The target is a type II toxin-antitoxin system RelE/ParE family toxin from Ekhidna sp.

Target sequence: MNNYEVEATEAFMNKLLIIIDRIKEDRPTVAKKLRKEILQIVKSLRKMPFRYRQSIYFEDENTRDLIFKGFTIIYEIQNEKVVVFSIVKHQSIP

Starting antibody Fv, numbered sequentially along each chain: VH: EVQLVESGGGLVQPGGSLRLSCAASGFNLRDYGMHWVRQAPGKGLEWVAYIALGEGSIYYADSVKGRFTISADTSKNTAYLQMNSLRAEDTAVYYCARDIDLEEQKPGLGDYMAYWGQGTLVTVSS VL: DIQMTQSPSSLSASVGDRVTITCRASQSIYNFLAWYQQKPGKAPKLLIYSASSLQSGVPSRFSGSRSGTDFTLTISSLQPEDFATYYCQQSFDFPLTFGQGTKVEIK

Modelled complex:
């Protein structure tokens, strides 16, 4: 099974920290756990990164959406590399 | 005052077991991440294990997985490190440490060890 | 696992000197980096967290900075109580890892 190199961009990390800091204001231990879970799910993309559907946000077959706990994690697959570049909050009720 | 006091260290033969305790005062152990960090004589720091009851999180260094178990008893405000199948390379001073207050971290939610005990020595020798 | 490489391994300096210690991560860890001070026979003491945030009670002569995967601890004017070993620690991913340490000695 081929392993991809997974990278998170500064843009992704900045967006993640904004989300986490907002949750921290009300539920700090939930926020701390969520940061760890999101980074773990991002790392999981090293295996079978094409398993998630093509992104609804971008016109590119290699850009995919990973949905986790009401968040959409957006990444691009090129060659043997996965670049995780964005995260957005769903507009649904949590 | 935040205080951490380790106990339970000593001399043990290879293959033996020890249980370390970290008695905490000045805070509720359920509200903070707790670490064990060890330092072999003349060597640097090595992170060993982490427990955070509020997160439901436990993590171990690869060198101790399957042999060491971190746990906590909130009624005694004490964290523990059960060390089994001890090896000579486990010889070290073992520190317990507590994470920094979450409100002090702006931005981010890292695990940074703000409070430390004075350590307890574990010697594993044939 | 994320490797943290410190340099130098040791240095000699005089009281009043500006001292710089560097730490390089083997991958991006964003700003999830701490610096600790340890004196012989004592537990480590947290100096800097989140790469550049000064821990409460730590003198302002200590500062931290980040450039990509390179992190720097600076002591602007070395004091007698600053002779110690310094460690960096990444807090980005488990297992948490420390650098090998930098011993700061009196010249």
């Amino acid at each position: 099974m081929n392993n991809y190199e997974v990278e998170a961009t500064e843009a992704f990390m900045n967006k993640l920290l904004i989300i986490i800091d907002r949750i921290k204001e009300d539920r700090p231990t939930v926020a701390k756990k969520l940061r760890k879970e999101i980074l773990q799910i991002v790392k999981s993309l090293r295996k079978m990164p094409f398993r998630y559907r093509q992104s609804i946000y971008f016109e590119d077959e290699n850009t995919r959406d990973l949905i986790f706990k009401g968040f959409t994690i957006i990444y691009e697959i090129q060659n043997e590399k996965v670049v995780v570049f964005s995260i957005v909050k769903h507009q649904s009720i949590p | 005052e935040v205080q951490l006091v380790e106990s339970g260290g000593g001399l043990v033969q290879p293959g033996g077991s020890l249980r370390l305790s970290c008695a905490a005062s000045g805070f509720n152990l359920r509200d903070y991440g707790m670490h064990w960090v060890r330092q072999a004589p003349g060597k640097g720091l090595e992170w060993v294990a982490y427990i955070a009851l509020g997160e439901g999180s436990i993590y171990y260094a690869d060198s101790v997985k399957g042999r060491f178990t971190i746990s906590a008893d909130t009624s005694k405000n004490t964290a523990y490190l059960q060390m089994n199948s001890l090896r000579a390379e486990d010889t070290a001073v073992y520190y317990c440490a507590r994470d920094i207050d979450l409100e002090e971290q702006k931005p981010g939610l890292g695990d940074y060890m703000a409070y430390w005990g004075q350590g307890t020595l574990v010697t594993v020798s044939s | 696992d994320i490797q943290m490489t410190q340099s130098p391994s040791s240095l000699s300096a005089s009281v009043g000197d500006r001292v710089t210690i560097t730490c390089r991560a083997s991958q991006s860890i964003y700003n999830f980096l701490a610096w600790y001070q340890q004196k012989p026979g004592k537990a480590p003491k947290l100096l800097i967290y989140s790469a550049s945030s000064l821990q409460s009670g730590v003198p302002s002569r200590f500062s931290g900075s980040r450039s990509g995967t390179d992190f720097t601890l600076t002591i602007s004017s070395l004091q007698p109580e600053d002779f110690a070993t310094y460690y960096c620690q990444q807090s980005f991913d488990f297992p948490l890892t420390f650098g090998q340490g930098t011993k700061v000695e009196i010249k």

Every structure and every effect on binding described here is predicted by computation, not measured.

## Design 1: heavy position 99

With heavy p.Asp99Thr, the modelled interface deteriorates sharply. In the starting design, which serves as the first template, this CDR-H3 aspartate forms a salt bridge with Lys32 on a target helix. Threonine has no charge to offer the lysine, and the variant cannot be placed reliably on the target. The charge pair probably helps anchor the antibody, and the template is unchanged.

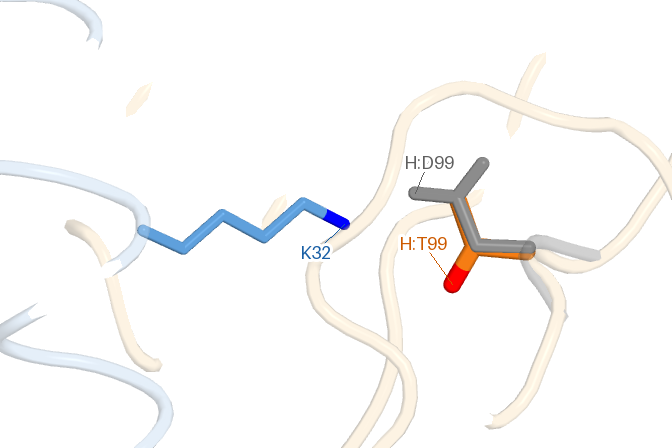
Heavy p.Asp99Thr, laid onto the template's pose near target Lys32, with the old side chain in gray, the new one in orange and the target in blue. Only one of the repeated predictions is pictured each time, with dashes for its possible hydrogen bonds; the text follows the consensus of the predictions, so the two can differ.

## Design 2: light position 30

Light p.Tyr30Phe improves the modelled interface. The CDR-L1 tyrosine lies against target Glu10, Met13, Asn14 and Leu17 and hydrogen-bonds to Asn14. Phenylalanine keeps Glu10 and Met13 but exchanges the others for Ala8 and Thr9, in the strand and loop preceding the helix. Removing the hydroxyl appears to let the ring settle into a better nonpolar fit. Elsewhere, heavy Gly108 gains a backbone hydrogen bond to target Lys24, and heavy Asp111 loses its salt bridge to target Arg35. This design becomes the template.

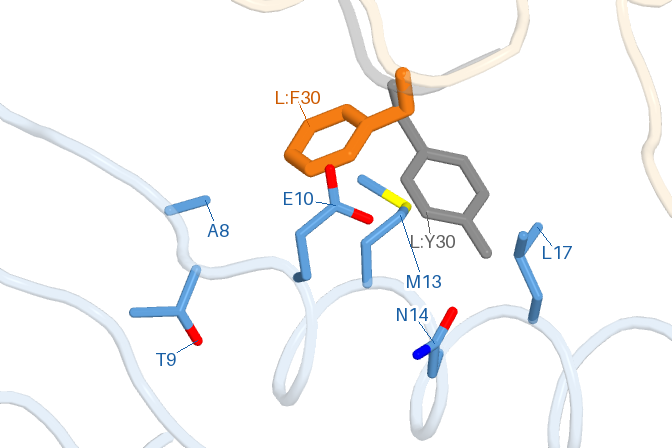
Light p.Tyr30Phe beside target Ala8, Thr9, Glu10, Met13, Asn14 and Leu17.

## Design 3: light position 30

Light p.Phe30Ser causes a large deterioration of the modelled interface. Where the ring covers target Ala8, Thr9, Glu10 and Met13, serine only grazes Met13 and Leu17. A small polar side chain probably leaves most of this patch uncovered. New contacts elsewhere, including a hydrogen bond from light Asp93 to target Gln40, do not compensate, and Phe30 stays.

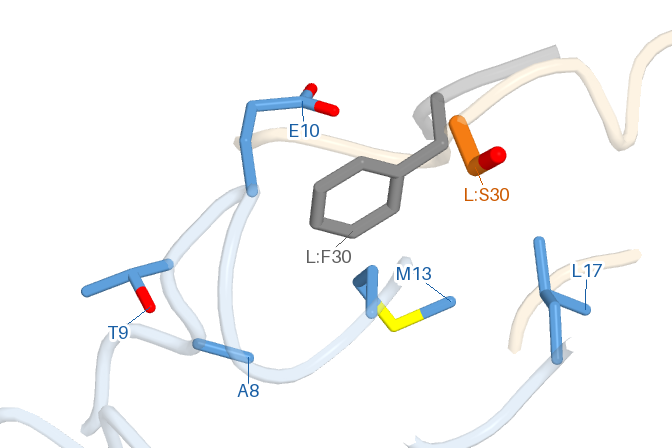
Light p.Phe30Ser with target Ala8, Thr9, Glu10, Met13 and Leu17.

## Design 4: light position 32

The edit is light p.Phe32Leu, and the modelled interface deteriorates. This CDR-L1 phenylalanine rests against target Arg35, whereas leucine makes only marginal contact with Arg35 and Met13. An aromatic face can support an arginine through stacking and cation–π attraction, which a branched aliphatic group cannot reproduce. That may explain the loss, which occurs even though heavy Asp111 recovers its salt bridge to the same arginine. The template keeps Phe32.

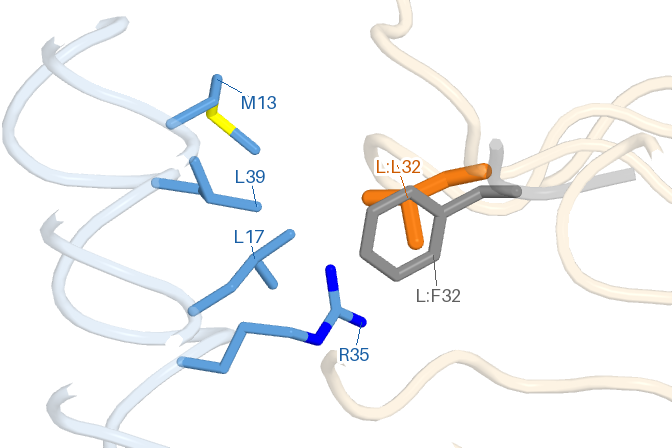
Light p.Phe32Leu among target Met13, Leu17, Arg35 and Leu39.

## Design 5: heavy position 108

Under heavy p.Gly108Val, the modelled interface deteriorates. The CDR-H3 glycine makes backbone hydrogen bonds to target Asp21 and Lys24, while valine has no persistent contact with the target. Its β-branched side chain may restrict the loop to a less suitable shape. Heavy Lys106 picks up a backbone hydrogen bond to target Lys24, consistent with a local rearrangement. The edit is not carried forward.

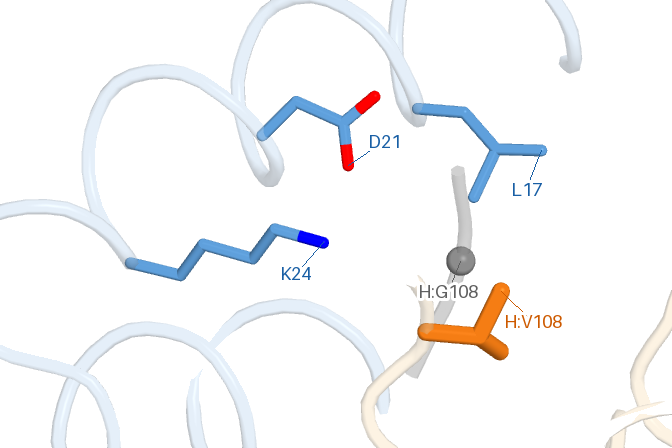
Heavy p.Gly108Val near target Leu17, Asp21 and Lys24.

## Design 6: light position 30

Light p.Phe30Met leads to a deterioration of the modelled interface. Methionine contacts target Met13 and Leu17 but gives up Ala8, Thr9 and Glu10. Heavy Leu102 and Gly108 also lose their backbone hydrogen bonds to target Lys24. Hydrophobicity alone seems insufficient here, as the flexible chain covers a different surface from the flat ring. The template stands.

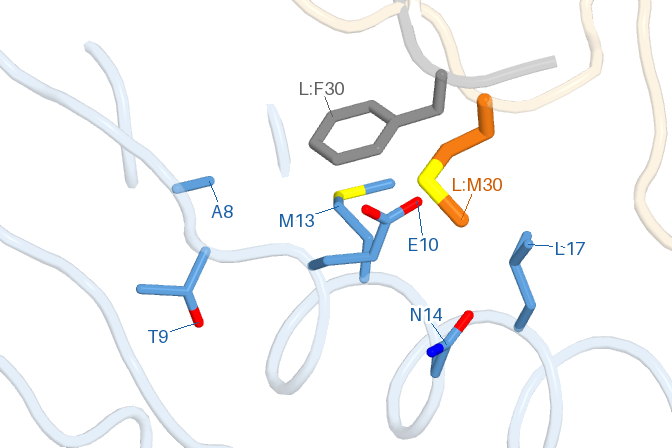
Light p.Phe30Met alongside target Ala8, Thr9, Glu10, Met13, Asn14 and Leu17.

## Design 7: heavy position 102 and light position 93

With heavy p.Leu102Tyr/light p.Asp93Phe, the modelled interface improves. In CDR-H3, tyrosine preserves the leucine's backbone hydrogen bond to target Lys24 and its contacts with Pro28 and Lys32. In CDR-L3, phenylalanine gives up the aspartate's salt bridge to target Lys43 but still lies against that residue and also reaches Leu39. A ring can plausibly cover both the leucine and the hydrocarbon stem of the lysine.

Meanwhile, heavy Asp111 trades its salt bridge with target Lys32 for one with Arg35, and heavy Gly108 loses its bond to target Lys24. Neither edit is tested alone, so the gain belongs to the pair, and both enter the template.

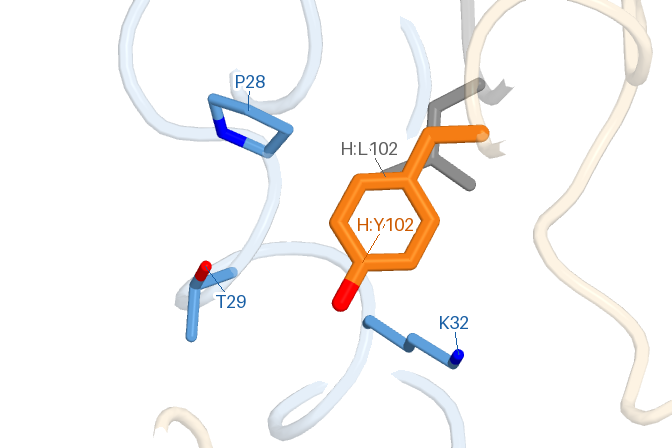
Heavy p.Leu102Tyr with target Pro28, Thr29 and Lys32.

## Design 8: light position 94

After light p.Phe94Ser, the modelled interface deteriorates. The CDR-L3 phenylalanine sits against target Lys36 and Gln40, with backbone hydrogen bonds to Gln40 and Lys43. Serine retains only the bond to Lys43, and heavy Tyr102 loses its backbone bond to target Lys24. The ring probably supplies a broad surface for the long target side chains that serine is too small to provide. Phe94 is retained.

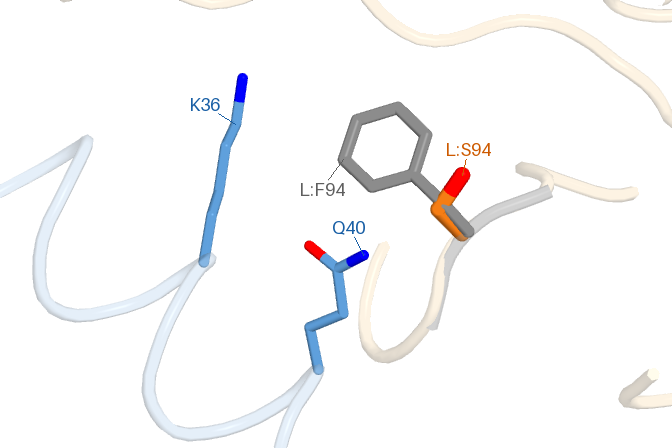
Light p.Phe94Ser next to target Lys36 and Gln40.

## Design 9: heavy position 113

Heavy p.Met113Phe makes the modelled interface deteriorate. Neither residue at this CDR-H3 position contacts the target consistently, so direct contacts do not explain the result. The bulkier ring may disturb the base of the loop: heavy Tyr102 loses its bond to target Lys24, while heavy Gly110 and Asp111 gain interactions with target Lys32. The template keeps methionine.

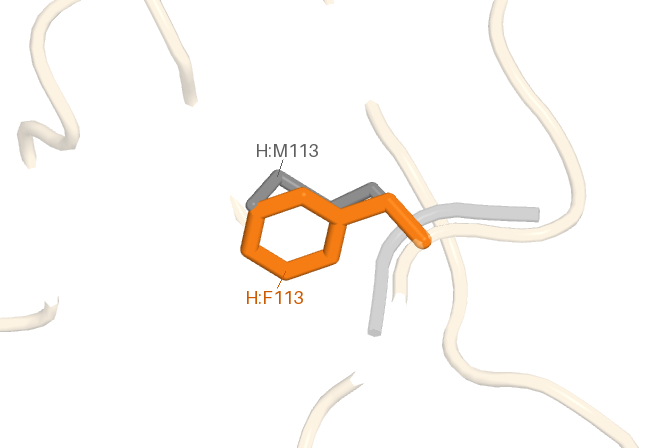
Heavy p.Met113Phe, with no target residue close enough to be drawn.

## Design 10: light position 30

For light p.Phe30Leu, the result is a deterioration of the modelled interface. Leucine contacts target Glu10, Met13 and Leu17 but misses Ala8 and Thr9. Neighbouring light Phe32 also comes away from target Met13 and Arg35, suggesting that position 30 influences how the rest of CDR-L1 sits. A new hydrogen bond between light Ser28 and target Glu10 does not offset these losses, and the edit is dropped.

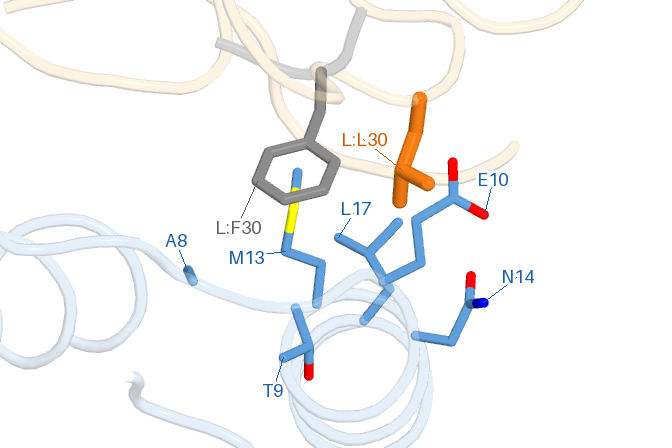
Light p.Phe30Leu beside target Ala8, Thr9, Glu10, Met13, Asn14 and Leu17.

## Design 11: heavy position 99

Heavy p.Asp99Tyr is followed by a severe deterioration of the modelled interface. The salt bridge to target Lys32 gives way to a glancing contact, and heavy Asp111 loses its bridge to target Arg35. Small threonine and large tyrosine both fare badly at this position, which points to their shared lack of negative charge as the likely cause. Asp99 remains.

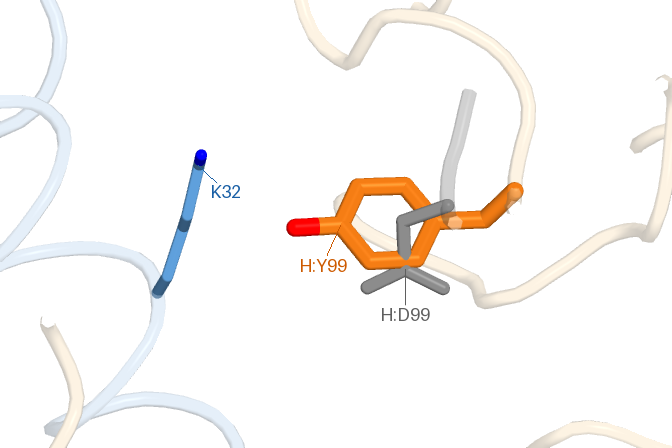
Heavy p.Asp99Tyr near target Lys32.

## Design 12: light position 30

When light p.Phe30Ile is introduced, the modelled interface deteriorates. Isoleucine touches target Met13 and Leu17 and leaves Ala8, Thr9 and Glu10. Light Phe32 shifts from target Met13 and Arg35 to Leu17. As with leucine, a branched aliphatic side chain seems unable to stand in for the ring, and the template is unchanged.

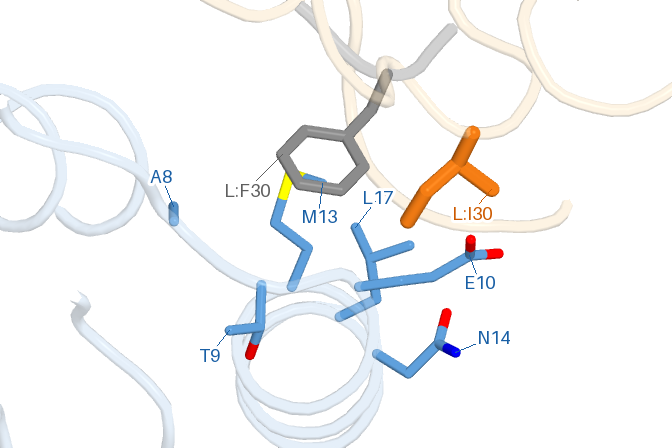
Light p.Phe30Ile with target Ala8, Thr9, Glu10, Met13, Asn14 and Leu17.

## Design 13: light position 30

Light p.Phe30Met, now on the template carrying heavy Tyr102 and light Phe93, again makes the modelled interface deteriorate. Methionine reaches target Glu10 as well as Met13 and Leu17, but still misses Ala8 and Thr9. Light Phe32 loses target Met13, and light Ser91 loses its backbone hydrogen bond to target Arg35. Among the residues tried at position 30, only phenylalanine engages the target's Ala8 and Thr9, a plausible source of its advantage. It stays in the template.

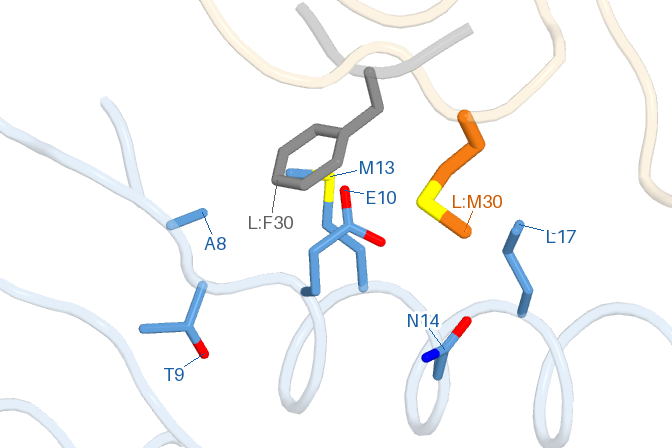
Light p.Phe30Met near target Ala8, Thr9, Glu10, Met13, Asn14 and Leu17.

## Design 14: light positions 91 and 94

With light p.Ser91Arg/p.Phe94Lys, the modelled interface deteriorates drastically. In the template, Ser91 makes a backbone hydrogen bond to target Arg35, and Phe94 engages target Lys36, Gln40 and Lys43. The variant yields no dependable binding geometry, so its contacts cannot be assigned. Adding positive charges to CDR-L3 opposite this basic helix probably causes repulsion, compounded by the loss of the ring. The individual contributions are unresolved, and neither edit is kept.

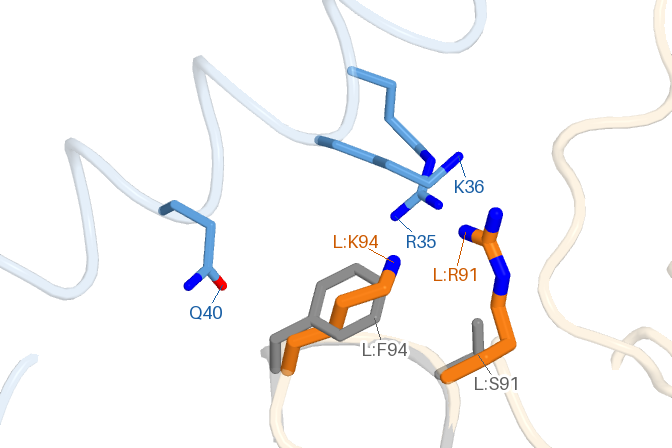
Light p.Ser91Arg/p.Phe94Lys, laid onto the template's pose, with target Arg35, Lys36 and Gln40.

## Design 15: heavy position 108

Heavy p.Gly108Asn brings an improvement in the modelled interface. The glycine's backbone hydrogen bond to target Asp21 disappears, and asparagine only brushes target Leu17, so its own contacts do not account for the gain. However, adjacent heavy Pro107 now rests against target Leu17 and Asp21. Asparagine tolerates turn conformations that valine disfavors, and may shape the loop to bring the proline onto the helix. This design becomes the template.

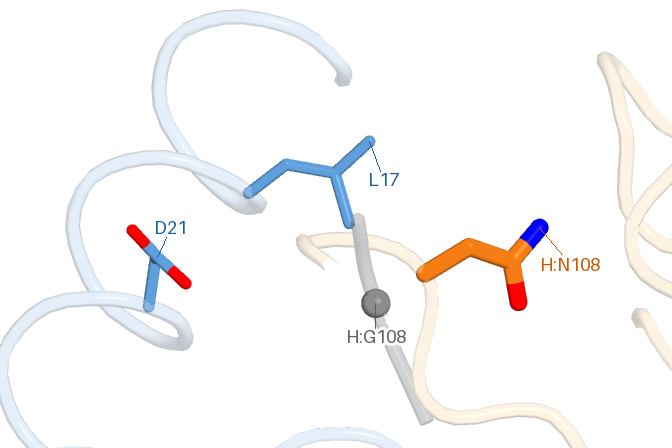
Heavy p.Gly108Asn beside target Leu17 and Asp21.

## Design 16: heavy position 107 and light position 94

Combining heavy p.Pro107Ala/light p.Phe94Ser makes the modelled interface deteriorate. Alanine replaces the proline's contacts with target Leu17 and Asp21 by a faint approach to Leu17 and Lys24. Serine loses target Lys36 and Gln40, keeping the backbone bond to Lys43. Both edits remove contact surface, but the serine edit is already unfavorable alone in design 8, so the cost of losing proline is uncertain. Neither is adopted.

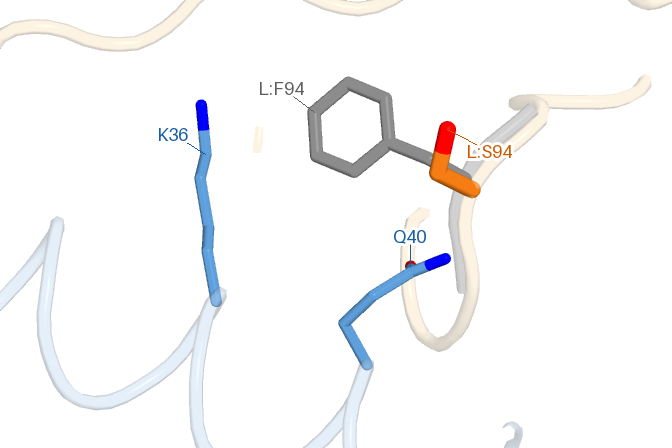
Light p.Phe94Ser, from the paired edits, with target Lys36 and Gln40.

## Design 17: light position 94

Light p.Phe94Ser is applied alone to the template containing heavy Asn108, and the modelled interface deteriorates. Of the phenylalanine's contacts, only the backbone bond to target Lys43 survives. Heavy Tyr59 moves from target Gln40 to Lys36, and heavy Gln105 gains a hydrogen bond to target Lys32, but these adjustments apparently cannot replace the ring. Phe94 stays.

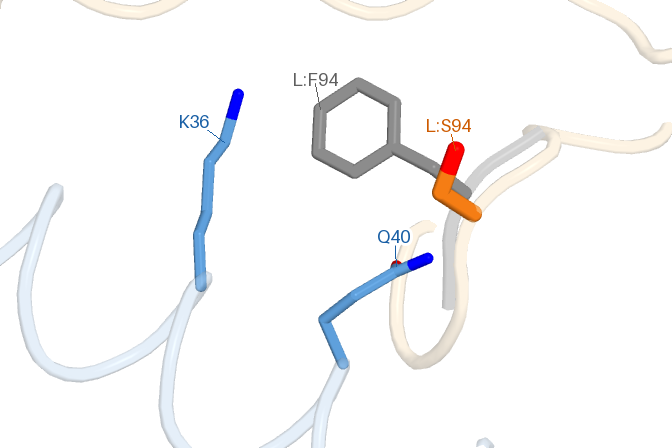
Light p.Phe94Ser beside target Lys36 and Gln40.

## Design 18: heavy position 28 and light position 94

Heavy p.Asn28Thr/light p.Phe94Ser produces a deterioration of the modelled interface. Position 28 in CDR-H1 has no lasting contact with the target as either residue. Serine again relinquishes target Lys36 and Gln40, while heavy Tyr102 and Gln105 lose their backbone bonds to target Lys24. Given design 17, the serine edit is sufficient to explain the outcome, and any effect of threonine is unresolved. The template is retained.

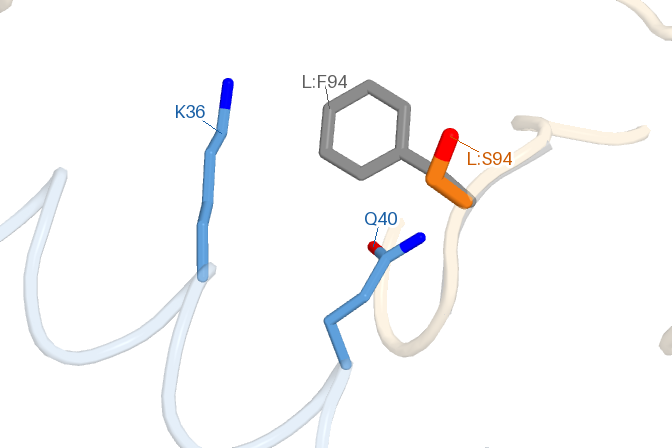
Light p.Phe94Ser, in the design also carrying heavy p.Asn28Thr, with target Lys36 and Gln40.

## Final design and target preferences

The best design overall is design 15, carrying heavy p.Leu102Tyr/p.Gly108Asn and light p.Tyr30Phe/p.Asp93Phe. Its modelled interface is greatly improved over the start and is predicted with confidence.

Final sequence: VH: EVQLVESGGGLVQPGGSLRLSCAASGFNLRDYGMHWVRQAPGKGLEWVAYIALGEGSIYYADSVKGRFTISADTSKNTAYLQMNSLRAEDTAVYYCARDIDYEEQKPNLGDYMAYWGQGTLVTVSS VL: DIQMTQSPSSLSASVGDRVTITCRASQSIFNFLAWYQQKPGKAPKLLIYSASSLQSGVPSRFSGSRSGTDFTLTISSLQPEDFATYYCQQSFFFPLTFGQGTKVEIK

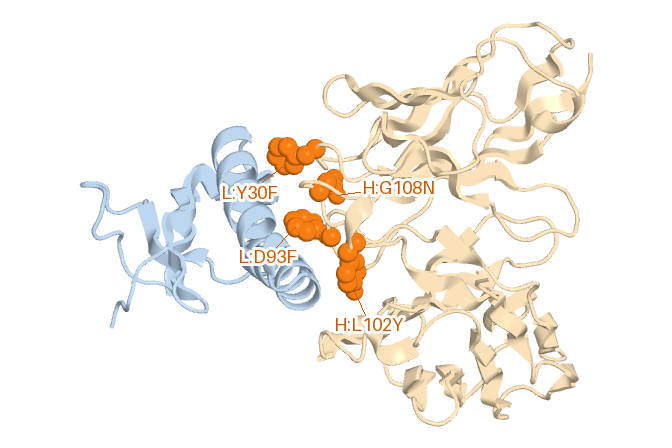
The final complex, with the target in pale blue, the antibody in pale orange and the side chains that differ from the start as orange spheres.

The predictions favor acidic side chains facing the target's cluster of Lys32, Arg35 and Lys36. Heavy Asp99 pairs with Lys32 and tolerates neither replacement tried. Heavy Asp111 and Glu55 add further salt bridges, although neither is tested by an edit.

Around this charged centre, the predictions favor aromatic rings. Light Phe30 covers target Ala8 to Met13, light Phe32 meets target Met13 and Arg35, and light Phe94 lies against target Lys36 and Gln40. Light Phe93, at target Leu39 and Lys43, and heavy Tyr102, at target Pro28 and Lys32, are supported as a pair. In CDR-H3, asparagine is favored at position 108, apparently because it seats heavy Pro107 against target Leu17 and Asp21, next to the contacts of heavy Leu109 with target Ile20, Lys24 and Ala31.

The predictions argue against removing the charge at heavy 99, replacing the rings at light 30, 32 or 94 with the smaller or aliphatic residues tried, and adding basic residues together at light 91 and 94. Valine at heavy 108 and phenylalanine at heavy 113 are also disfavored, suggesting that this target is sensitive to the shape of CDR-H3 as well as to the side chains that touch it.